Antibody Fv design against a bacterial PIN domain protein

The target is a bacterial PIN domain-containing protein, and the sequence shown may be just one domain of it. The site is mostly helical, with leucines set among charged side chains and a loop running between the helices. All structures and outcomes here come from computation, so better and worse refer to predicted interfaces, never to measured affinities.

Target: MFISKRFMKRKVYIETSVISYVTARPSKTILGAAHQQLTLAWWETRSQYDLVVSELVLRECGAGNPDAAKKRLTVLHDVPLILITEQALKIANSLIEKGIVLAKAAEDALHIAIATVHGVDYLLT

Starting Fv: VH: EVKLQESGGGLVQPGGSLKLSCATSGFTVSDYWMYWVRQTPEKRLEWVAYIRRLVDTTYYPDTVKGRFTISRDNAKNTLYLQMSRLKSEDTAMYYCARDWRGGAMGYWGQGTTVTVSS VL: DIVLTQSPSSLSASLGDTITITCHASQNIIFFFSWYQQKPGNIPKLLIYKADKLATGVPSRFSGSGSGTGFTLTISSLQPEDIATYYCQQNTLPPSTFGGGTKLEIK

Structure prediction before any mutation:
């Protein structure tokens, strides 16, 4: 009699802010430094999870100062990419229309929708 | 300084093949969305392929799917477009482009002309 | 595929005028909407990204607005160097698509 237990690692969607904290110089503010240290502490445990990012995260990480962008993109080199789908776009628009997410936070609505459609376990921000 | 330079265009018969190159400098080609965009004789812009190294995702519109292949050589920092089974409607100026600020094509090459006629 | 419909297809205006070009999307667009300028004989140049943000080096007489399915490019104080064809583009939902273009001429 075969008994097989298969245990999939938890899937974590990484948002741009996490990568920014991981690659940035130490923050000059007390709150910023605390958030950065918590993020770095979690980052050291990342092998316990299946990490994913979306096209939106990669586009955001590639923006701004070229040297800083290169550091962020290097960290994501082997992280699997998930695509923006029509379903994700519809969910994001619904979140904004229903007032659950403010229109000026349309990026957040899209991140949430992409993570939802892909069926991730956690969204880390 | 970001630079892109296309080459490899020319006159080709219907059903023929052609490989376009885009030499890049000032950035690592695998770090960005890279695009091939064509401009038809009627001046319409049409996206025809994209690629990104992190997932090696390639994507094509139905008009060229199965006939065109985007690829890159990271050692040469060069992007390619392999075109096969060319049709007269593939006649266009072909540009390579790099992403800028998340989804905008902010850097374009000078283009290379492909003419498909008998 | 998201279809972008530009209006008008061509436009003739006088120096100093304010003009608008519209782009209608077949589905709501979030975030990655851009406008490009192509002067005669030149390659396309990015003007506006994220619907309403000026690209580096673009004069402030250019502005973008809109969300959802309706987007507008406005050019105020029209200058001779603004003679060009203007294209809208979405890059939120693959495949990326362009509008048909609007050719601007100066009377």
């Amino acid at each position: 009699m075969f008994i097989s237990k298969r245990f999939m690692k938890r899937k974590v969607y990484i948002e741009t802010s996490v990568i920014s904290y991981v690659t940035a110089r130490p923050s000059k503010t007390i709150l910023g430094a605390a958030h950065q240290q918590l993020t770095l502490a979690w980052w050291e445990t990342r092998s316990q999870y299946d990490l994913v990012v979306s096209e939106l995260v990669l586009r955001e990480c590639g923006a701004g100062n070229p040297d800083a962008a290169k550091k962020r993109l290097t960290v994501l080199h082997d992280v699997p990419l998930i695509l923006i789908t029509e379903q994700a776009l519809k969910i994001a628009n619904s979140l904004i229309e229903k007032g659950i997410v403010l229109a000026k936070a349309a990026e957040d609505a899209l991140h949430i929708a992409i993570a939802t459609v892909h069926g991730v376990d956690y969204l880390l921000t | 300084e970001v630079k892109l330079q296309e080459s490899g265009g020319g006159l080709v018969q219907p059903g023929g093949s052609l490989k376009l190159s885009c030499a890049t400098s000032g950035f690592t080609v695998s770090d960005y969305w890279m695009y091939w965009v064509r401009q038809t004789p009627e001046k319409r812009l049409e996206w025809v392929a994209y690629i990104r190294r992190l997932v090696d995702t390639t994507y094509y519109p139905d008009t060229v799917k199965g006939r065109f292949t985007i690829s890159r050589d990271n050692a040469k920092n060069t992007l390619y477009l392999q075109m096969s089974r060319l049709k007269s409607e593939d006649t266009a100026m072909y540009y390579c482009a790099r992403d800028w600020r998340g989804g905008a094509m902010g850097y374009w090459g000078q283009g290379t002309t492909v003419t498909v006629s008998s | 595929d998201i279809v972008l419909t530009q209006s008008p297809s061509s436009l003739s205006a006088s120096l100093g005028d304010t003009i608008t070009i519209t782009c209608h999307a077949s589905q709501n667009i979030i975030f990655f909407f851009s406008w490009y300028q192509q002067k005669p004989g030149n390659i396309p140049k990015l003007l506006i990204y994220k619907a309403d943000k000026l690209a580096t080096g673009v004069p402030s007489r250019f502005s973008g607005s809109g969300s959802g399915t309706g987007f507008t490019l406005t050019i105020s104080s029209l200058q001779p160097e603004d003679i060009a064809t203007y294209y809208c583009q979405q890059n939120t939902l693959p495949p990326s698509t362009f509008g048909g273009g609007t050719k601007l001429e100066i009377k």

Binder residues carry H: for the heavy chain or L: for the light chain, and unprefixed residues belong to the target. Numbering is sequential along each chain and follows no antibody scheme. At the start, the heavy chain covers E55, L58, H77 and L81, the light chain covers L56, E86, L89, N93 and E107, and both reach R59.

1. The first candidate combines H:W33→F in CDR-H1 with L:I30→L in CDR-L1. The tryptophan lies against E55, R59 and L81, and the isoleucine against L89, A92, N93, A106 and L110. The pair is predicted to bind better and becomes the best design so far. H:F33 rests on E55 and L58, L:L30 narrows its contacts to L89 and L110, and H:R52 gains a salt bridge to E55 and packing on L81. The smaller ring may make room for that arginine, though neither substitution is tested alone.

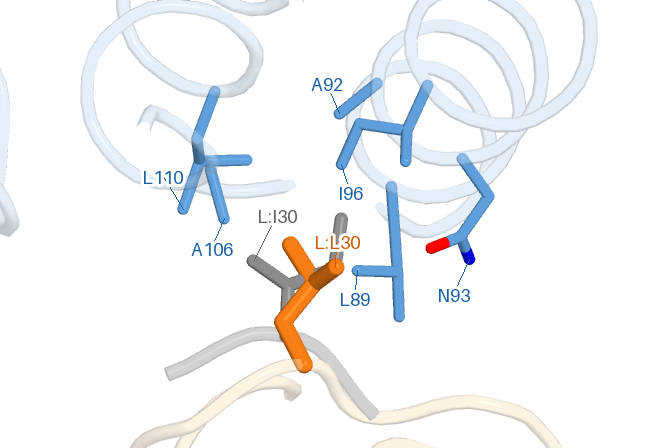
L:I30→L beside L89, A92, N93, A106 and L110, with the old side chain gray, the new one orange and target residues blue, as in every close-up. Each close-up shows one of several predicted models, with close polar atoms joined by dashes; only those that persist from model to model count as bonds in the text.

2. H:S30→H changes a CDR-H1 residue with no steady target contact, while L:T92→E replaces a CDR-L3 threonine that touches L89. Predicted binding is far worse, and both are dropped. The model cannot place the binder reliably, so there are no new contacts to read. A charge pressed against hydrophobic L89 is a plausible cause.

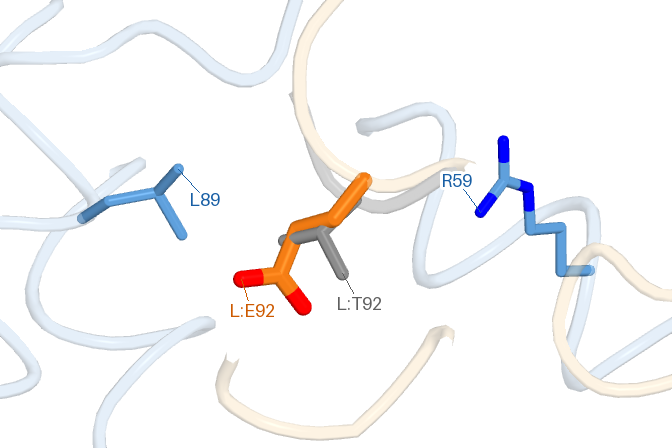
L:T92→E with R59 and L89.

3. This candidate makes H:R101→H in CDR-H3, where arginine touches A63, and L:L93→Y in CDR-L3, where leucine covers T85, E86 and L89. It is predicted to bind worse and is set aside. H:H101 keeps A63, but L:Y93 loses T85, and the hydrogen bond from the L:N91 backbone to R59 disappears. The larger ring may be displacing CDR-L3.

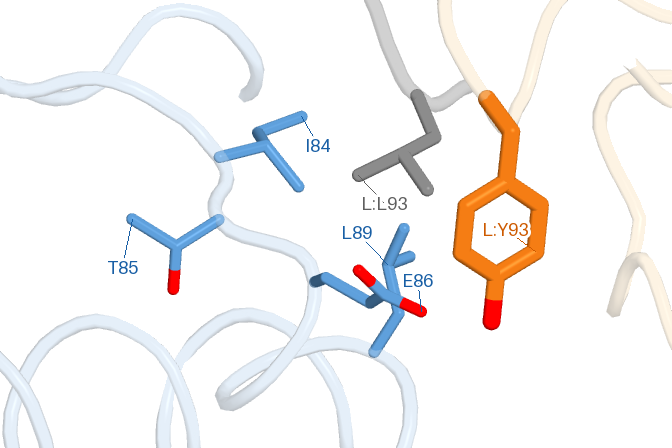
L:L93→Y with I84, T85, E86 and L89.

4. H:F33→G removes the ring on E55 and L58, and H:R53→L replaces a CDR-H2 arginine that only grazes L58, L76, H77 and L81. The prediction hardly moves, so the best design so far stays. H:G33 makes no steady contact, whereas H:L53 settles against L58 and L73. New hydrophobic packing may offset the missing ring.

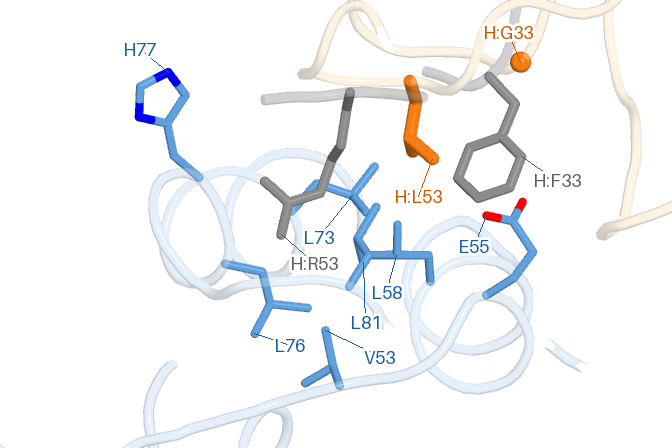
H:R53→L and H:F33→G near E55, L58, L73, H77 and L81.

5. The same loosely engaged arginine changes in H:R53→Y, alongside H:G103→Y at a CDR-H3 glycine that brushes R59. Predicted binding is about the same, and neither is kept. H:Y53 reaches L58 and L73, and H:Y103 reaches A63. Both places seem to have room for a ring, but the added packing brings no net gain.

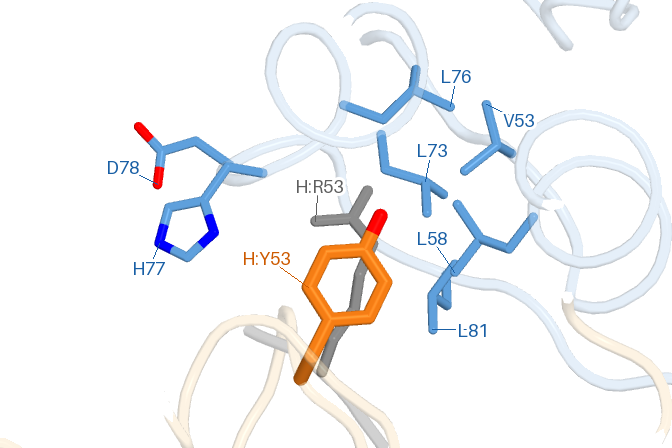
H:R53→Y near L58, L73, L76, H77 and L81.

6. H:R52→K alters the arginine that pairs with E55 and lies along L81 and L83. With it comes L:F31→N, at a CDR-L1 ring touching L56, A106 and E107. The candidate is predicted to bind about equally well and is not adopted. Lysine preserves the salt bridge and the packing, while L:N31 scarcely reaches E107. Either positive side chain appears to serve at H:52, and the ring at L:31 looks dispensable here.

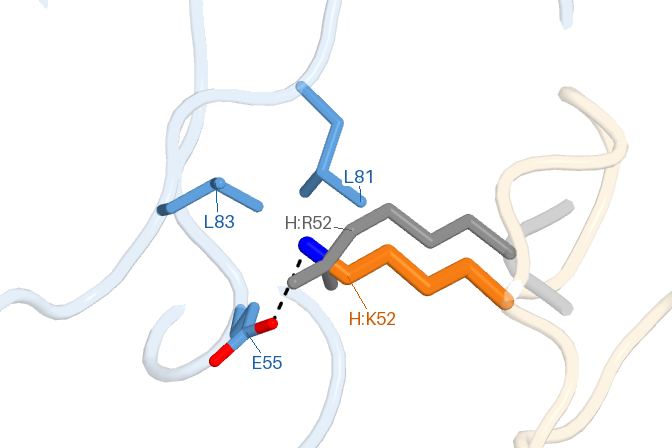
H:R52→K with E55, L81 and L83.

7. L:F32→I replaces the CDR-L1 ring on L56 and R59, and L:L93→H replaces the leucine on T85, E86 and L89. The result is predicted to bind far worse and is discarded. No dependable pose emerges, so contacts cannot explain the drop. Disturbing two light-chain packing points at once may be too much.

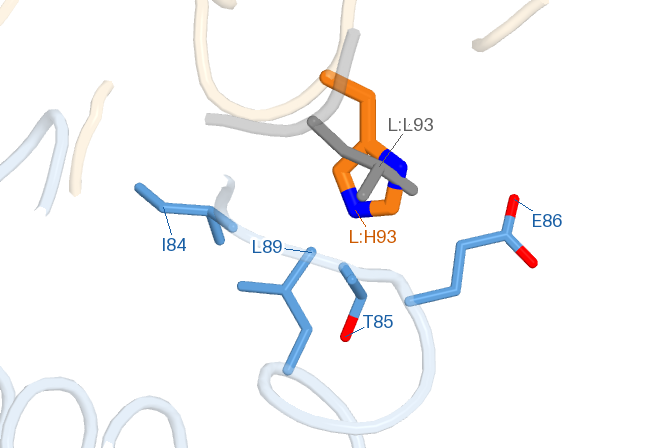
L:L93→H with I84, T85, E86 and L89.

8. L:L30→I restores the starting residue where leucine touches L89 and L110, and L:F31→Y adds a hydroxyl to the ring on L56, A106 and E107. Predicted binding is essentially unchanged, and candidate 1 remains the best design so far. Isoleucine regains A92, N93 and A106, the tyrosine hydrogen-bonds to E60, and H:Y35 hydrogen-bonds to R59. The contacts do not explain why this richer interface does no better.

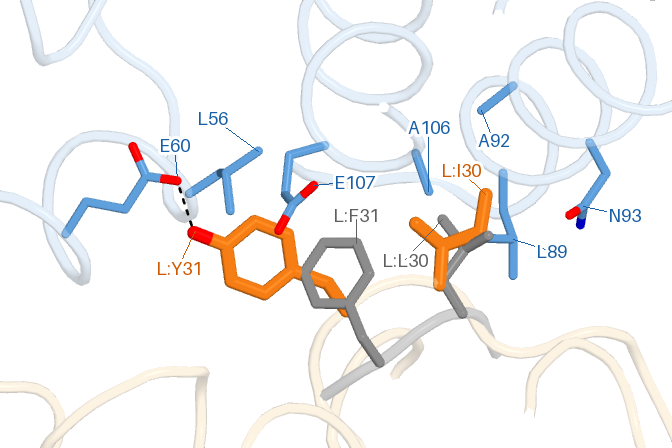
L:L30→I and L:F31→Y with L56, E60, L89, A92, N93, A106 and E107.

9. L:F31→Y is tried again at the ring on L56, A106 and E107, now with H:G103→K at the glycine near R59. This combination is predicted to bind worse and goes no further. H:K103 forms a salt bridge with E55 but crowds the equally positive R59, which loses its contacts with L:F32 and the L:N91 backbone. L:Y31 touches only A106 and E107. Tyrosine was tolerated at each position in earlier candidates, so the lysine's charge is the likelier problem.

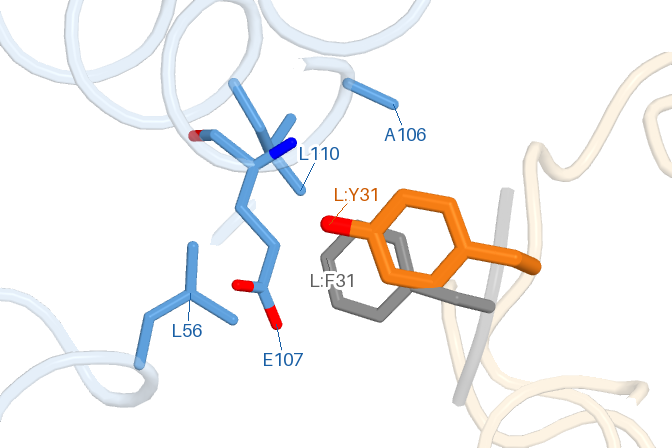
L:F31→Y with L56, A106, E107 and L110.

10. H:R53→Q replaces the arginine skimming L58, L76, H77 and L81, and L:T92→V replaces the threonine on L89. Together they are predicted to bind better, giving a new best design so far. The pose shifts: H:Q53 hydrogen-bonds to the L58 backbone and touches L73, H:D31 meets K70, and H:R52 gives up its salt bridge to E55. L:V92 stays on L89. Glutamine may supply an anchor that leucine and tyrosine did not, and valine should suit a leucine neighbor, but their shares cannot be separated.

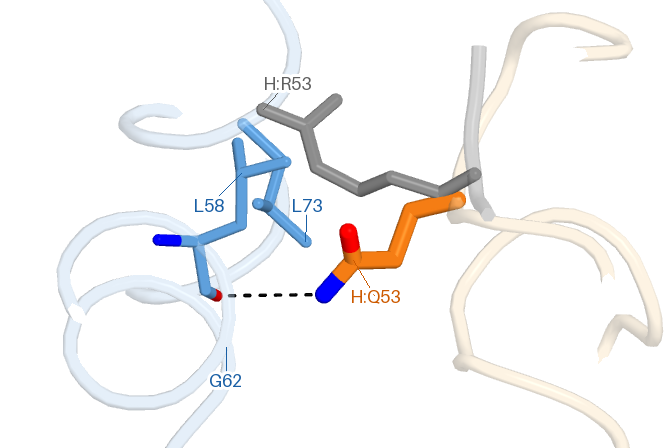
H:R53→Q with L58, G62 and L73, the old binder laid onto the new pose.

11. H:D31→R reverses the charge of a CDR-H1 aspartate salt-bridged to K70, and H:Y59→H changes a CDR-H2 tyrosine resting on L83. The model predicts worse binding, so neither carries forward. H:R31 hydrogen-bonds to the P66 backbone and still lies against K70, but without the charge pairing, and H:H59 has little contact with L83. Either loss could outweigh a new salt bridge between H:D99 and R59.

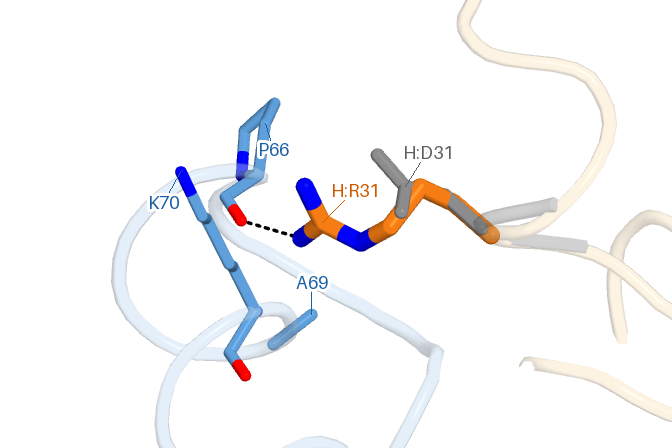
H:D31→R with P66, A69 and K70.

12. H:G102→W enlarges a CDR-H3 glycine that just reaches R59, while L:Q27→E charges a CDR-L1 glutamine lying on E86. The candidate is predicted to bind worse and is left behind. The tryptophan packs against L56, E60 and E107, but L:E27 now faces the like charge of E86, and H:D31 loses its packing on K70. Repulsion, or a heavy chain nudged by the bulky ring, could be responsible.

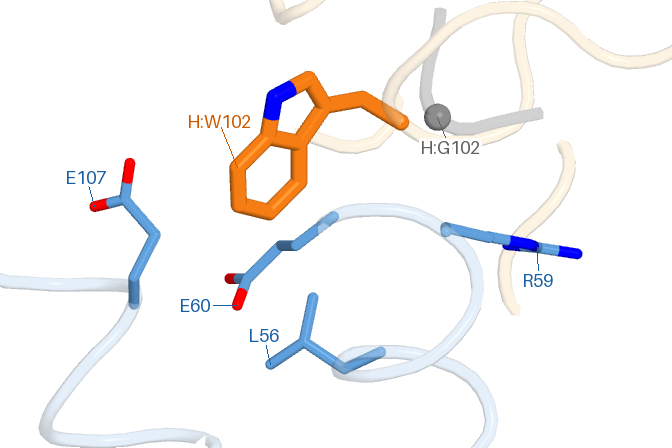
H:G102→W with L56, R59, E60 and E107.

13. H:Y50→K replaces a CDR-H2 tyrosine that hydrogen-bonds to and packs against E55, and H:G102→D changes the glycine at the edge of R59. Predicted binding is better, and this becomes the best design so far. H:K50 forms a salt bridge with E55, and H:L54 picks up T74. H:D102 sits near E107, a like-charge pairing that would normally be unfavorable. Giving E55 a positive partner again is the likelier benefit, although the lysine is never tested alone.

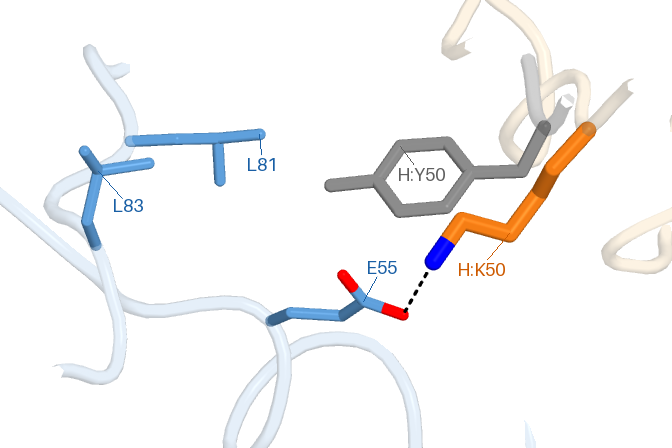
H:Y50→K with E55, L81 and L83.

14. H:F33→P takes away the ring on E55 and L58, and H:V55→A shortens a CDR-H2 valine touching H77. This candidate is predicted to bind worse and is not retained. Neither new residue holds a steady contact, and H:Q53 loses both its backbone hydrogen bond and L73. Since glycine at H:33 was tolerated in candidate 4, the cause may be proline's rigidity, the shorter H:55, or the lack of compensating packing.

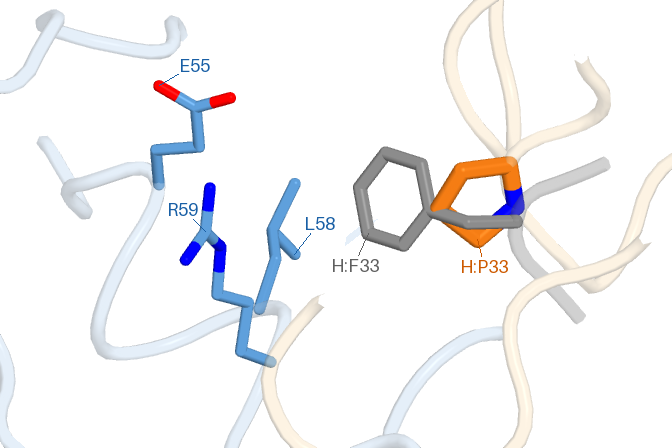
H:F33→P with E55, L58 and R59.

15. H:Q53→M replaces the glutamine that bonds to the L58 backbone and touches L73, and L:F31→L replaces the ring now on A106 and E107. The pair is predicted to bind worse, leaving the best design so far in place. Methionine packs on L58 and L73 without the hydrogen bond, and L:L31 keeps only A106. Because L:31 has accepted other changes, the missing hydrogen bond is the stronger suspect.

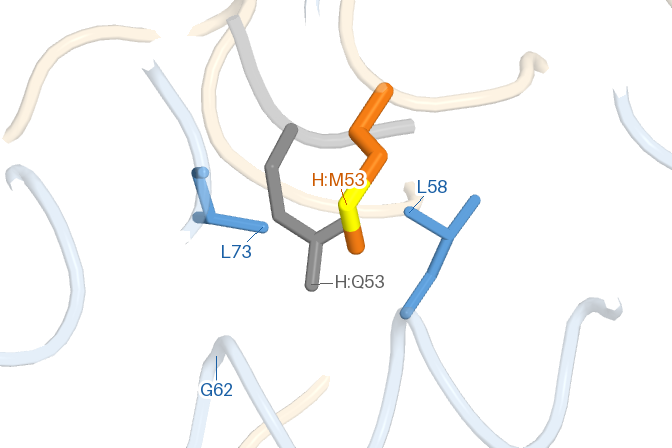
H:Q53→M with L58, G62 and L73.

16. L:F31→M changes the ring on A106 and E107, and L:L93→S shrinks the leucine on T85, E86 and L89. Predicted binding stays level, and the substitutions are not taken up. Methionine keeps the ring's contacts, while serine trades packing for a hydrogen bond to the I84 backbone, which may compensate.

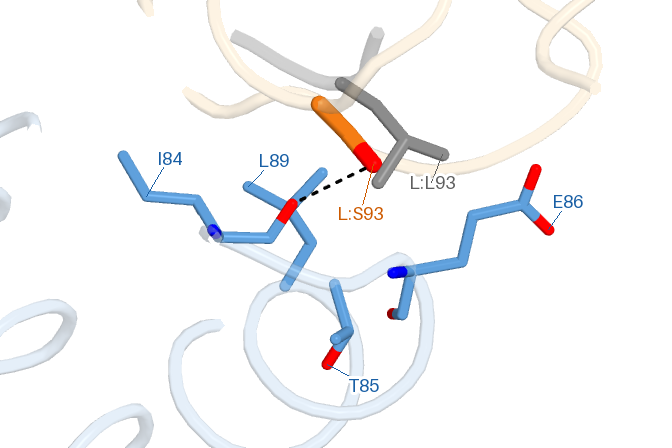
L:L93→S with I84, T85, E86 and L89.

The best design overall is candidate 13, which has a confidently modelled interface and is predicted to bind far better than the start. It carries H:W33→F, H:Y50→K, H:R53→Q, H:G102→D, L:I30→L and L:T92→V.

Final Fv: VH: EVKLQESGGGLVQPGGSLKLSCATSGFTVSDYFMYWVRQTPEKRLEWVAKIRQLVDTTYYPDTVKGRFTISRDNAKNTLYLQMSRLKSEDTAMYYCARDWRDGAMGYWGQGTTVTVSS VL: DIVLTQSPSSLSASLGDTITITCHASQNILFFFSWYQQKPGNIPKLLIYKADKLATGVPSRFSGSGSGTGFTLTISSLQPEDIATYYCQQNVLPPSTFGGGTKLEIK

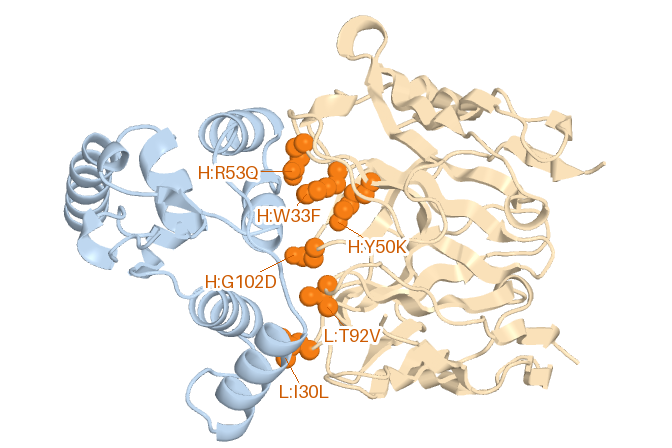
The whole final complex, with the target pale blue, the binder pale orange and side chains that differ from the start as orange spheres.

Substitutions always come in pairs here, so preferences at single positions are inferences. On the heavy chain, the predictions favor charge pairing, with lysine at H:50 facing E55 and aspartate at H:31 facing K70. They also favor glutamine at H:53 to hydrogen-bond with the L58 backbone, surrounded by packing from H:F33, H:L54 and H:V55.

On the light chain, they favor aliphatic side chains at L:30 and L:92 against L89. L:F32 on L56, the L:K50 salt bridge to E107 and the L:N91 backbone bond to R59 persist in the final model. L:31 is fairly permissive, and L:93 accommodates leucine or serine, whereas both candidates with a ring there fare worse.

The predictions argue against a charge at L:92 beside L89, proline at H:33, and like charges at H:31, H:103 or L:27, facing K70, R59 and E86 respectively. H:D102 near E107 shows that such a pairing can sometimes be tolerated. Extra packing does not reliably help, and this target appears to reward well-placed polar partners set within close hydrophobic contact.